The target was a cupin type-1 domain-containing protein from the Dothideomycetidae fungi. Its site was largely polar, running from a short helix through a loop into a strand, with further residues supplied by later parts of the chain.

Target sequence: MAFKSTNLKERVDTVQEHWHPQHILTLNSSHSIKVASIKGDFVWHSHPDTDELFYCVSGGPFRIELCTSATSPQEAETKGPDETVNLRIGDVFCVPKAMQHRPMADVETGIMLIEKVGTVNTGERERDERTKDVPESAGK

Starting antibody Fv: VH: QVQLVQSGAEVKKPGASVKVSCKAFGYKITGQSMHWVRQAPGQGLEWVGWIHASKDITRYAQKFQGRVTMTRDTSISTAYMELSRLRSDDTAVYYCARTGAGMGHALASWGQGTMVTVSS VL: DIQMTQSPSSVSASVGDRVTIACQASQYIDYNLNWYQQRPGKAPQLLIYKATSLQSGVPSRFSGSGSGTDFTLTINSLQPEDFATYYCQQSNDWPVTFGGGTKLEIK

A model of the two together, with the target as the first chain:
């Protein structure tokens, strides 16, 4: 086994598509550190079983809209955001589990994510082309 | 439909170089990134490298580092792989393969392959 | 580098059989596992991407399962055209790596 570091910006630069997270490493067999390239508006979603940490690696700034009063993506869509968090390069923010949120970037932005293994990027929302599902049969 | 058409077979001597072309039809080469994969006779698939669709970013397998260069010419929708200081164990079929939308680095479309034979 | 181990290296089966091919990654790769079919003398063709997603035009008798490190390709009702070599490939880390292949032969 070789001991090597991973450069997050270099890995982000090889990501093919926006909103397609790539796994970098697993921490304590429980959490995944991922990178993604983002641009435009994502969808409202939440992760009932994991906090989701965002870190701005390159580009930016980007923002995360929060709807702290909504309990579903549909409700968040109707109500709109009640808080917005801006992240410039080097900033970190952790979205609490179950909180409706929507990341948004006006320019191509590289990010790092930390969340439980098996987390789907659209959360509890119906699958679409931006969803990165953990296969149903594998569990975890 | 997307088609990748590669240049014809090549016979080379040890120490020479080869440049394989891969012309895209049915899409612009800048839409998706390109991988190169080789297969020695009777052997499995071996990744050679990758070039970003539009940026000047490449990745090469360690064993080819310093001997391979991947480029593209967007004006003619063509990607290239050049391998220098050829050895007999470079004898293989070389494939170009492009990624597909929403598929990450899965190789959605493949060229027909180019046989490169390196012999004394 | 992530080593991809396929098993079995070959299998003999009859038309109509169910065949299962395993692929194991040496490290966690999430769902970034792809499957390819290569018929003799032909370029490989993508069957399955992201562990479970069927490529357009691939028959529904093919299915993929697994995540993390353990993955499976299943062919539910083997047809004559399915006799080929199958490769798994991880696309999570650089360098991209392939399994050693599984040759599926007619019994």
């Amino acid at each position: 086994m070789a001991f090597k570091s991973t450069n997050l910006k270099e890995r982000v630069d090889t990501v093919q598509e926006h909103w397609h997270p790539q796994h970098i490493l697993t921490l304590n067999s429980s959490h995944s550190i991922k990178v993604a390239s983002i641009k435009g508006d994502f969808v409202w979603h939440s992760h009932p079983d994991t906090d989701e940490l965002f870190y701005c690696v390159s580009g930016g700034p980007f923002r995360i809209e929060l709807c702290t009063s909504a309990t579903s993506p549909q409700e968040a869509e109707t109500k709109g955001p009640d808080e917005t968090v801006n992240l410039r390069i080097g900033d970190v923010f952790c979205v609490p589990k179950a909180m409706q949120h929507r990341p948004m970037a006006d320019v191509e932005t590289g990010i790092m994510l930390i969340e439980k293994v098996g987390t789907v990027n659209t959360g509890e929302r119906e699958r679409d082309e931006r969803t990165k599902d953990v296969p149903e049969s594998a569990g975890k | 439909q997307v088609q990748l058409v590669q240049s014809g077979a090549e016979v080379k001597k040890p120490g020479a170089s080869v440049k394989v072309s891969c012309k895209a039809f049915g899409y612009k080469i800048t839409g998706q990134s390109m991988h190169w994969v080789r297969q020695a006779p009777g052997q499995g698939l071996e990744w050679v490298g990758w070039i970003h669709a539009s940026k000047d970013i490449t990745r090469y397998a360690q064993k080819f580092q310093g001997r391979v260069t991947m480029t593209r010419d967007t004006s003619i929708s063509t990607a290239y792989m050049e391998l220098s200081r050829l050895r007999s164990d470079d004898t293989a079929v070389y494939y170009c393969a492009r990624t597909g939308a929403g598929m990450g680095h899965a190789l959605a479309s493949w060229g027909q392959g180019t046989m490169v034979t390196v012999s004394s | 580098d992530i080593q991809m181990t396929q098993s079995p290296s070959s299998v003999s089966a009859s038309v109509g059989d169910r065949v299962t091919i395993a692929c194991q990654a040496s490290q966690y790769i999430d769902y970034n596992l792809n499957w390819y079919q290569q018929r003799p003398g032909k370029a490989p063709q993508l069957l399955i991407y992201k562990a479970t997603s069927l490529q357009s035009g691939v028959p529904s008798r093919f299915s993929g399962s697994g995540s993390g490190t353990d993955f499976t390709l299943t062919i539910n009702s083997l047809q004559p055209e399915d006799f080929a070599t199958y490769y798994c490939q991880q696309s999570n880390d650089w360098p991209v790596t392939f399994g050693g292949g599984t040759k599926l032969e007619i019994k």

Numbering is sequential along each chain and follows no antibody scheme. All structures and effects on binding described here were predicted computationally, not measured in a laboratory.

In the starting model, VH faced target residues D13 to E17, while VL lay against the target's R11, T14 and H23. Each variant was made from, and compared with, the best design so far, called the working design.

The first variant changed W to N at position 50 of VH, in CDR-H2, where the indole ring had rested against target T14. The mutation was predicted to weaken binding greatly. The antibody could no longer be placed reliably, suggesting that the starting arrangement relied on the broad ring for support.

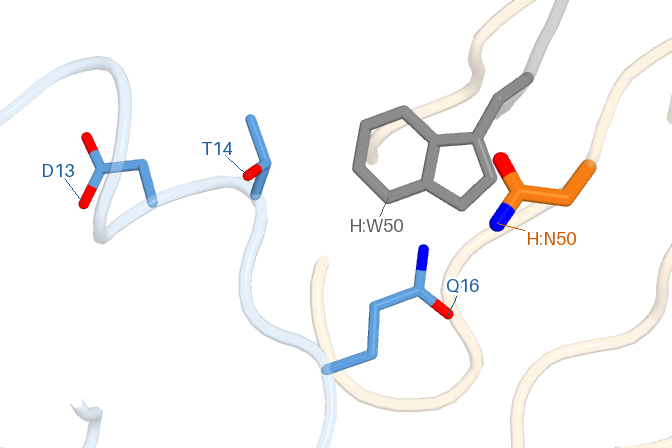
VH W to N at position 50 beside target D13, T14 and Q16, with the old side chain gray, the new one orange and target residues blue. These views use one predicted model apiece and draw its polar contacts as dashes; some don't hold up in repeat predictions, and the text doesn't count them.

In CDR-H1, a mutation of S to H at VH position 33 replaced a hydroxyl that was hydrogen-bonded to target Q16. A large predicted loss followed, with no dependable model of the complex. An imidazole can also form hydrogen bonds, but it probably needed more room than this position offered.

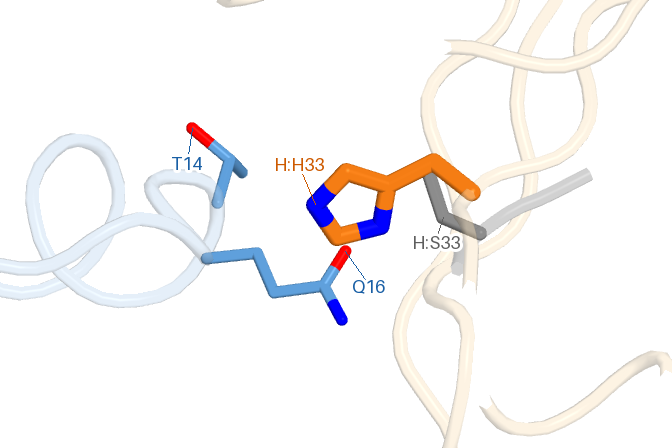
VH S to H at position 33, with target T14 and Q16.

The mutation of M to R at VH position 103 altered a CDR-H3 residue that had only grazed target E17. Predicted binding was essentially unchanged, and M was retained. The arginine likewise skimmed E17, while VH T99 lost its close fit against target Q16. A nearby opposite charge was apparently not enough to produce a useful interaction.

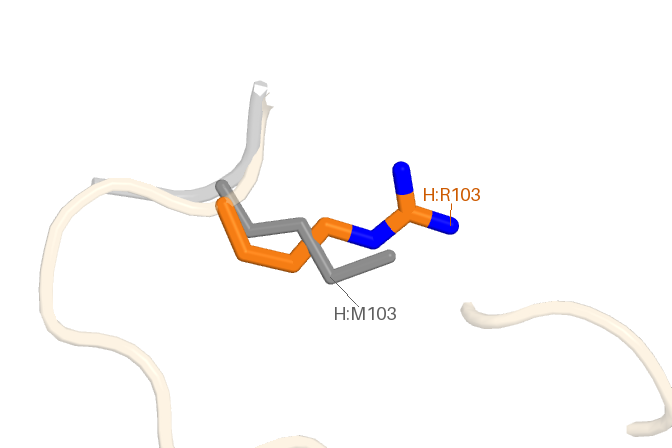
VH M to R at position 103, with no target residue near enough to be drawn.

On VL, D to W at position 93 replaced the CDR-L3 carboxylate that had formed a salt bridge with target R11. This was predicted to diminish binding, and the placement of the variant was uncertain. Either the missing charge or the added bulk could have been responsible.

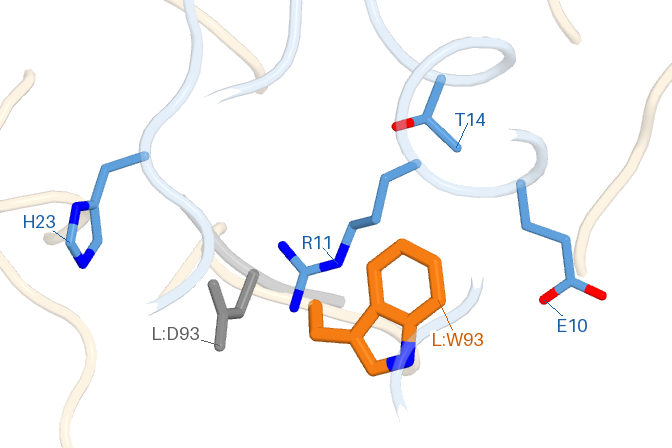
VL D to W at position 93, with target E10, R11, T14 and H23.

Another variant changed W to M at VH position 50, exchanging the ring against target T14 for a flexible, nonpolar chain. The predicted loss was large, and no well-defined complex emerged. Hydrophobic character alone seemed unable to stand in for the flat indole in this arrangement.

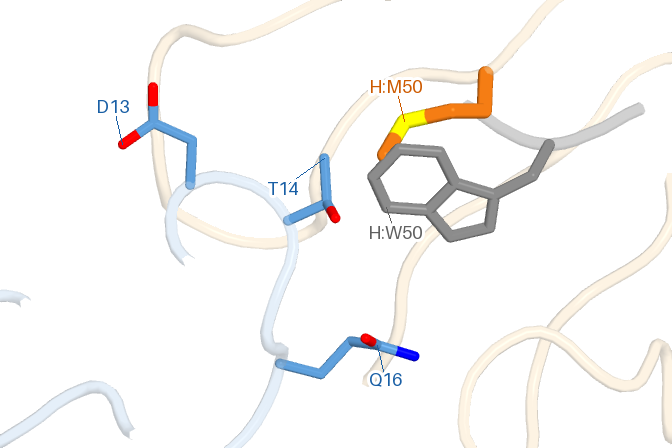
VH W to M at position 50, with target D13, T14 and Q16.

A mutation of W to I at VL position 94 removed a CDR-L3 ring that both leaned on target T14 and hydrogen-bonded to it. Binding was predicted to stay about the same, and the working design kept W. The isoleucine still touched T14, without the hydrogen bond, and the antibody shifted on the target. Nonpolar contact may have been sufficient here.

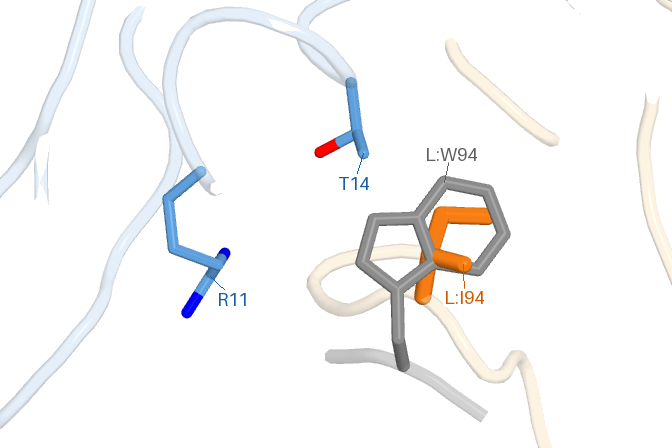
VL W to I at position 94, with target R11 and T14.

With S to N at VH position 33, an amide took the place of the hydroxyl bonded to target Q16. This was predicted to diminish binding sharply, leaving no trustworthy bound geometry. Since both N and H are polar but larger than S, limited space was a plausible explanation.

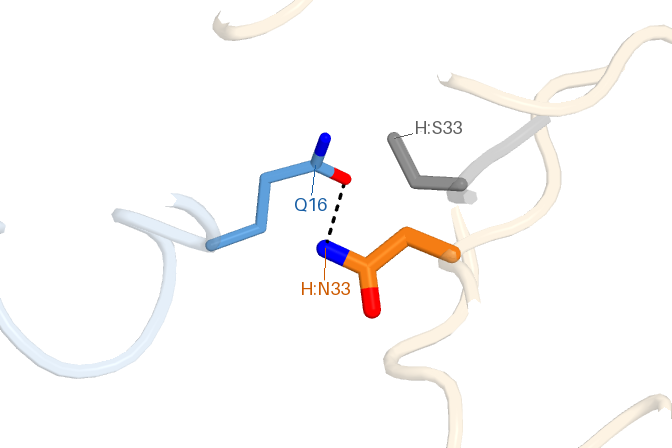
VH S to N at position 33, with target Q16.

In CDR-L1, D to T at VL position 30 changed a residue lying against target H23. The result was a large predicted loss, and the antibody's position became uncertain. The H23 contact alone did not explain this, although the carboxylate may have been favored by the nearby positive charge of target K34.

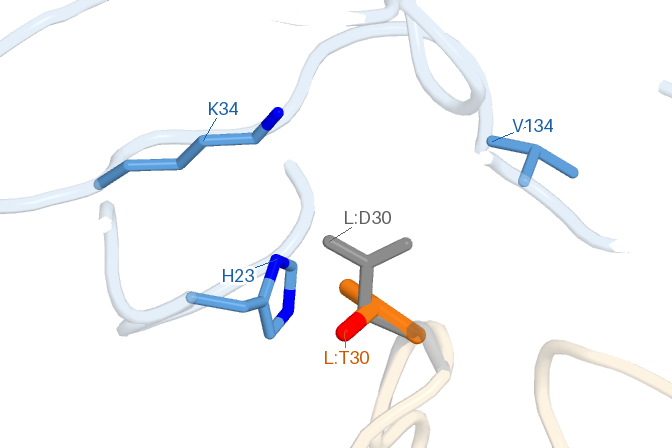
VL D to T at position 30, overlaid on the earlier design's pose, with target H23, K34 and V134.

One variant combined four VH mutations: G to E at position 31, W to N at position 50, G to Q at position 102 and M to R at position 103. G31 had made no steady contact, W50 had rested on target T14, the G102 backbone had hydrogen-bonded to target E17, and M103 had brushed that same glutamate. Together they were predicted to boost binding greatly, and this variant replaced the starting sequence as the working design.

The antibody settled into a different position. VH Q102 and R103 both bonded to target E17 through their backbones; Q102 also lay against target V134, and R103 hydrogen-bonded to that valine's backbone. VH E31 lightly touched target Q16, and N50 had no steady partner. Q16 exchanged its hydrogen bonds with VH S33 and T99 for bonds with VH H52 and the A53 backbone, while VH K55 reached the backbone of target D13. No single mutation could be credited. Alone, N50 had brought a large predicted loss and R103 no change, so their value probably depended on the rearranged interface.

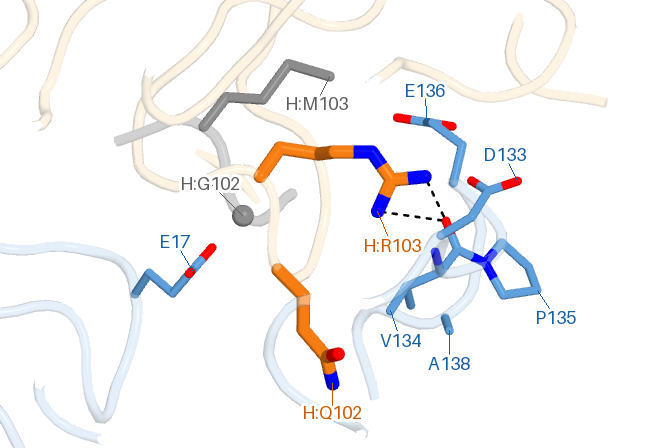
VH G to Q at position 102 and M to R at position 103, with target E17, D133, V134, P135, E136 and A138.

Next came K to N at VH position 55. The lysine had formed salt bridges with target D13 and E108, besides its bond to the D13 backbone. Binding was predicted to weaken severely, and no reliable complex was obtained. A short, neutral amide presumably lacked both the reach and the charge to serve this acidic pair.

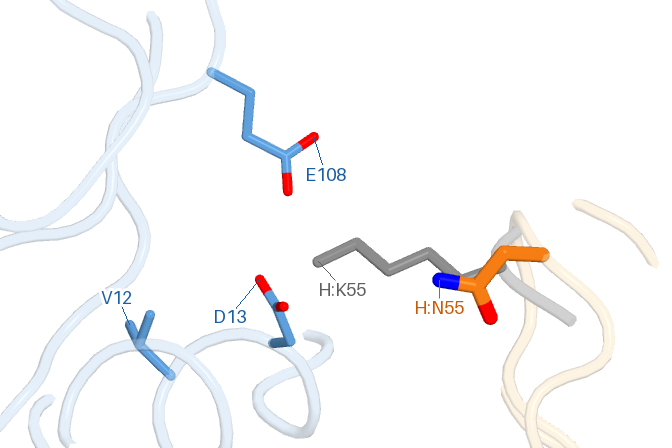
VH K to N at position 55, overlaid on the earlier design's pose, with target V12, D13 and E108.

The mutation of R to I at VH position 103 replaced the residue hydrogen-bonded to target E17 and the backbone of target V134. It brought a large predicted loss. The isoleucine kept the main-chain bond to E17, but neither it nor VH Q102 held V134 any longer. VL K50 also lost a salt bridge to E17, and new contacts elsewhere, including one between VL D93 and target R11, did not compensate. In this arrangement, a long polar side chain seemed to suit the position better than a branched nonpolar one.

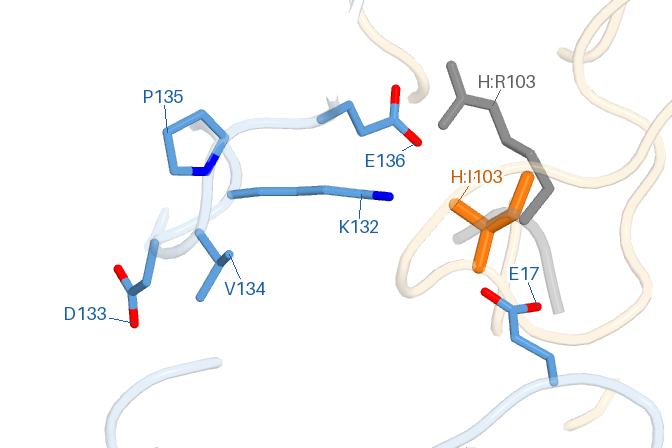
VH R to I at position 103, with target E17 and K132 to E136.

In CDR-H2, H to L at VH position 52 exchanged an imidazole that touched target T14 and hydrogen-bonded to target Q16. The variant was predicted to weaken binding. Leucine met both residues but offered no hydrogen bond. Nearby, VH K55 lost its links to target E108 and the D13 backbone, and VH I57 parted from D13, although VH R103 gained contact with target E136. The histidine may have helped to seat its whole loop.

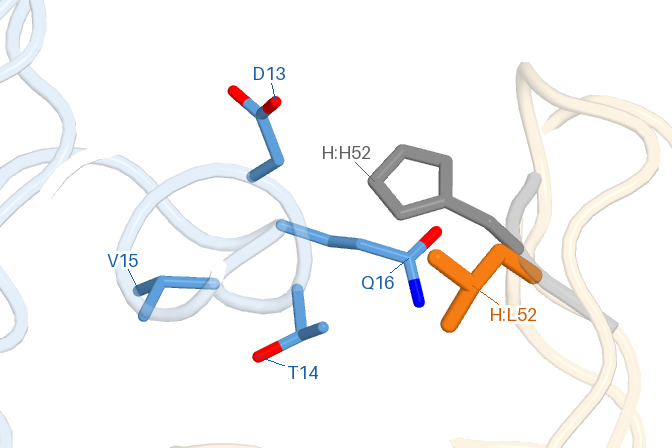
VH H to L at position 52, with target D13, T14, V15 and Q16.

Changing Q to G at VH position 102 restored the starting residue where glutamine had touched target V134 and bonded through its backbone to target E17. This was predicted to strengthen binding and was carried forward. Glycine kept the E17 bond and gave up V134. Target Q16 moved its hydrogen bonds from VH H52 and A53 to VH S33 and H35, and VH H105 lost a bond to the E17 backbone. The glutamine side chain was thus dispensable, and the flexibility of glycine may have let the loop settle more comfortably.

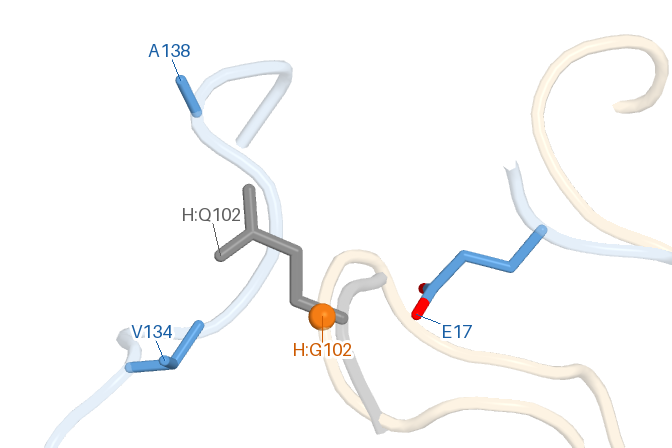
VH Q to G at position 102, with target E17, V134 and A138.

A variant spanning both chains combined H to F at VH position 105 with three VL mutations: S to G at position 91, N to S at position 92 and D to S at position 93. VH H105 had nestled among target V15, Q16, H20 and Q22, hydrogen-bonding to Q22 and the Q16 backbone. VL N92 had bonded to target R11 and the H23 backbone, whereas S91 had only skimmed Q22, and D93 had grazed R11 and H23. The predicted loss was large, with no credible bound arrangement. Disrupted polar contacts at H105 and N92 were a likely cause, but the mutations were not tested separately.

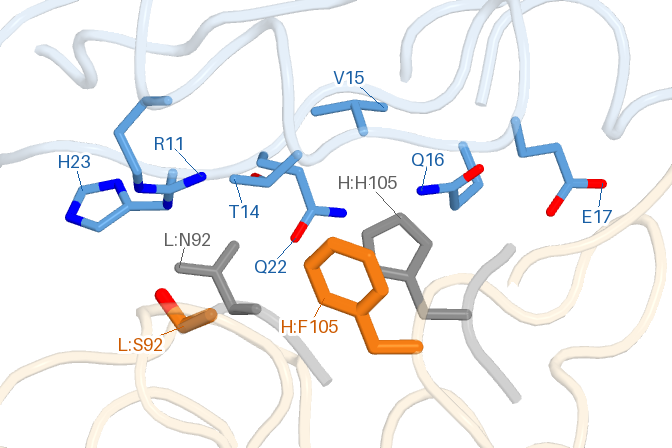
VH H to F at position 105 and VL N to S at position 92, with target R11, T14 to E17, Q22 and H23.

Near the base of CDR-H3, T to I at VH position 99 changed a residue by then in only marginal contact with target Q16. A predicted gain resulted, and the mutation entered the working design. The isoleucine fitted against Q16 as the antibody shifted. VH H105 gained a hydrogen bond to Q16, and target D133 acquired a salt bridge with VH R98 and a bond with the VH A101 backbone, while VL K50 lost its salt bridge to target E17. The larger nonpolar side chain probably filled space beside the glutamine while leaving its amide free for other partners.

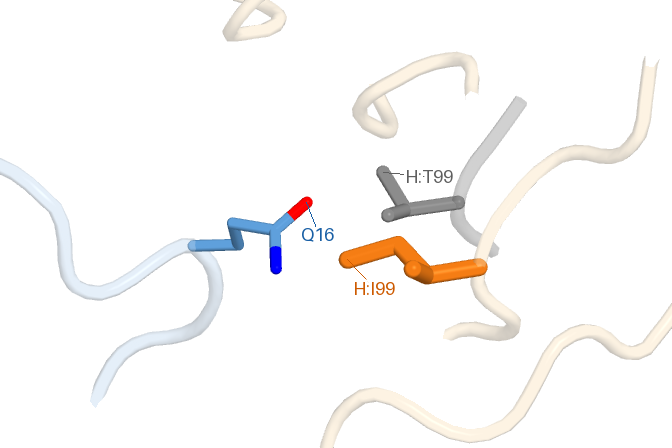
VH T to I at position 99, with target Q16.

The mutation of G to L at VH position 104 added a side chain to a residue whose backbone bonded to target E17. It was predicted to diminish binding greatly, and the complex became poorly defined. The loop probably ran too close to the target to admit leucine, or required a turn that glycine adopts more easily.

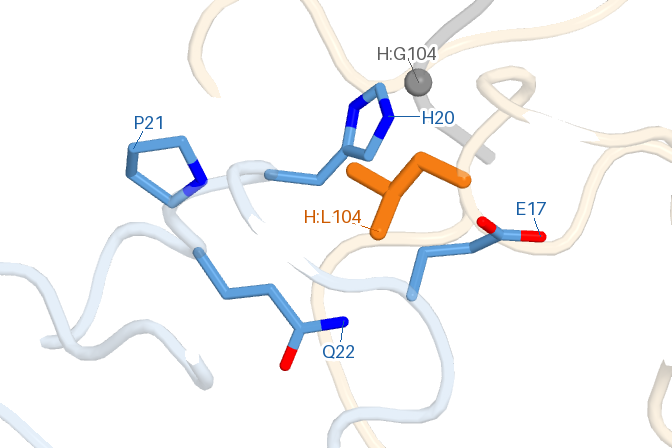
VH G to L at position 104, with target E17, H20, P21 and Q22.

The best design overall differed from the start only in VH, by G to E at position 31, W to N at position 50, T to I at position 99 and M to R at position 103. It was predicted to bind far more strongly than the start, and its interface was modelled with confidence.

Final sequence: VH: QVQLVQSGAEVKKPGASVKVSCKAFGYKITEQSMHWVRQAPGQGLEWVGNIHASKDITRYAQKFQGRVTMTRDTSISTAYMELSRLRSDDTAVYYCARIGAGRGHALASWGQGTMVTVSS VL: DIQMTQSPSSVSASVGDRVTIACQASQYIDYNLNWYQQRPGKAPQLLIYKATSLQSGVPSRFSGSGSGTDFTLTINSLQPEDFATYYCQQSNDWPVTFGGGTKLEIK

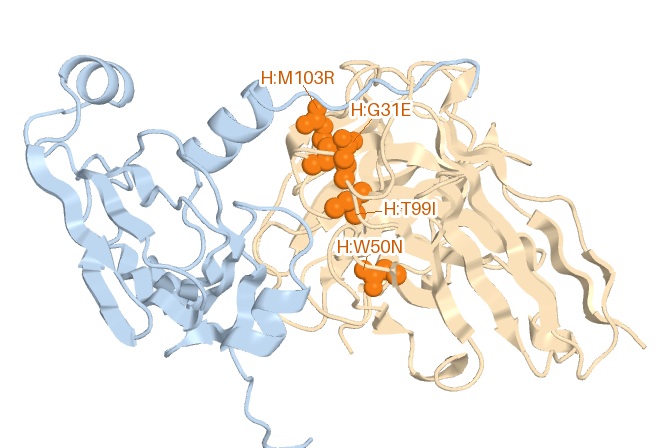
The whole final complex, with the target pale blue, the binder pale orange and side chains that differ from the start as orange spheres.

Taken together, the predictions favored a binder built around target Q16 and E17. Q16 was surrounded by hydrogen-bonding partners, VH S33, H35, N50 and H105, with nonpolar I99 and the ring of H52 alongside. E17 was held by the backbone of VH positions 102 to 104, where glycines flanking an arginine fared best. Around this center the models preferred complementary charges, with VH K55 facing target D13 and E108 and VL D30 facing target K34. VL N92 supplied polar links to target R11 and H23, and VL position 94 accepted either W or I against target T14 in the starting background.

The predictions disfavored larger residues at VH positions 33 and 104, aliphatic replacements for VH H52 and R103, and the tested replacements that removed charge from VH K55, VL D30 or VL D93. They also argued against altering VH H105 and the neighboring VL loop together. Giving up VH W50 was favored only alongside other mutations, in a design that sat differently on the target.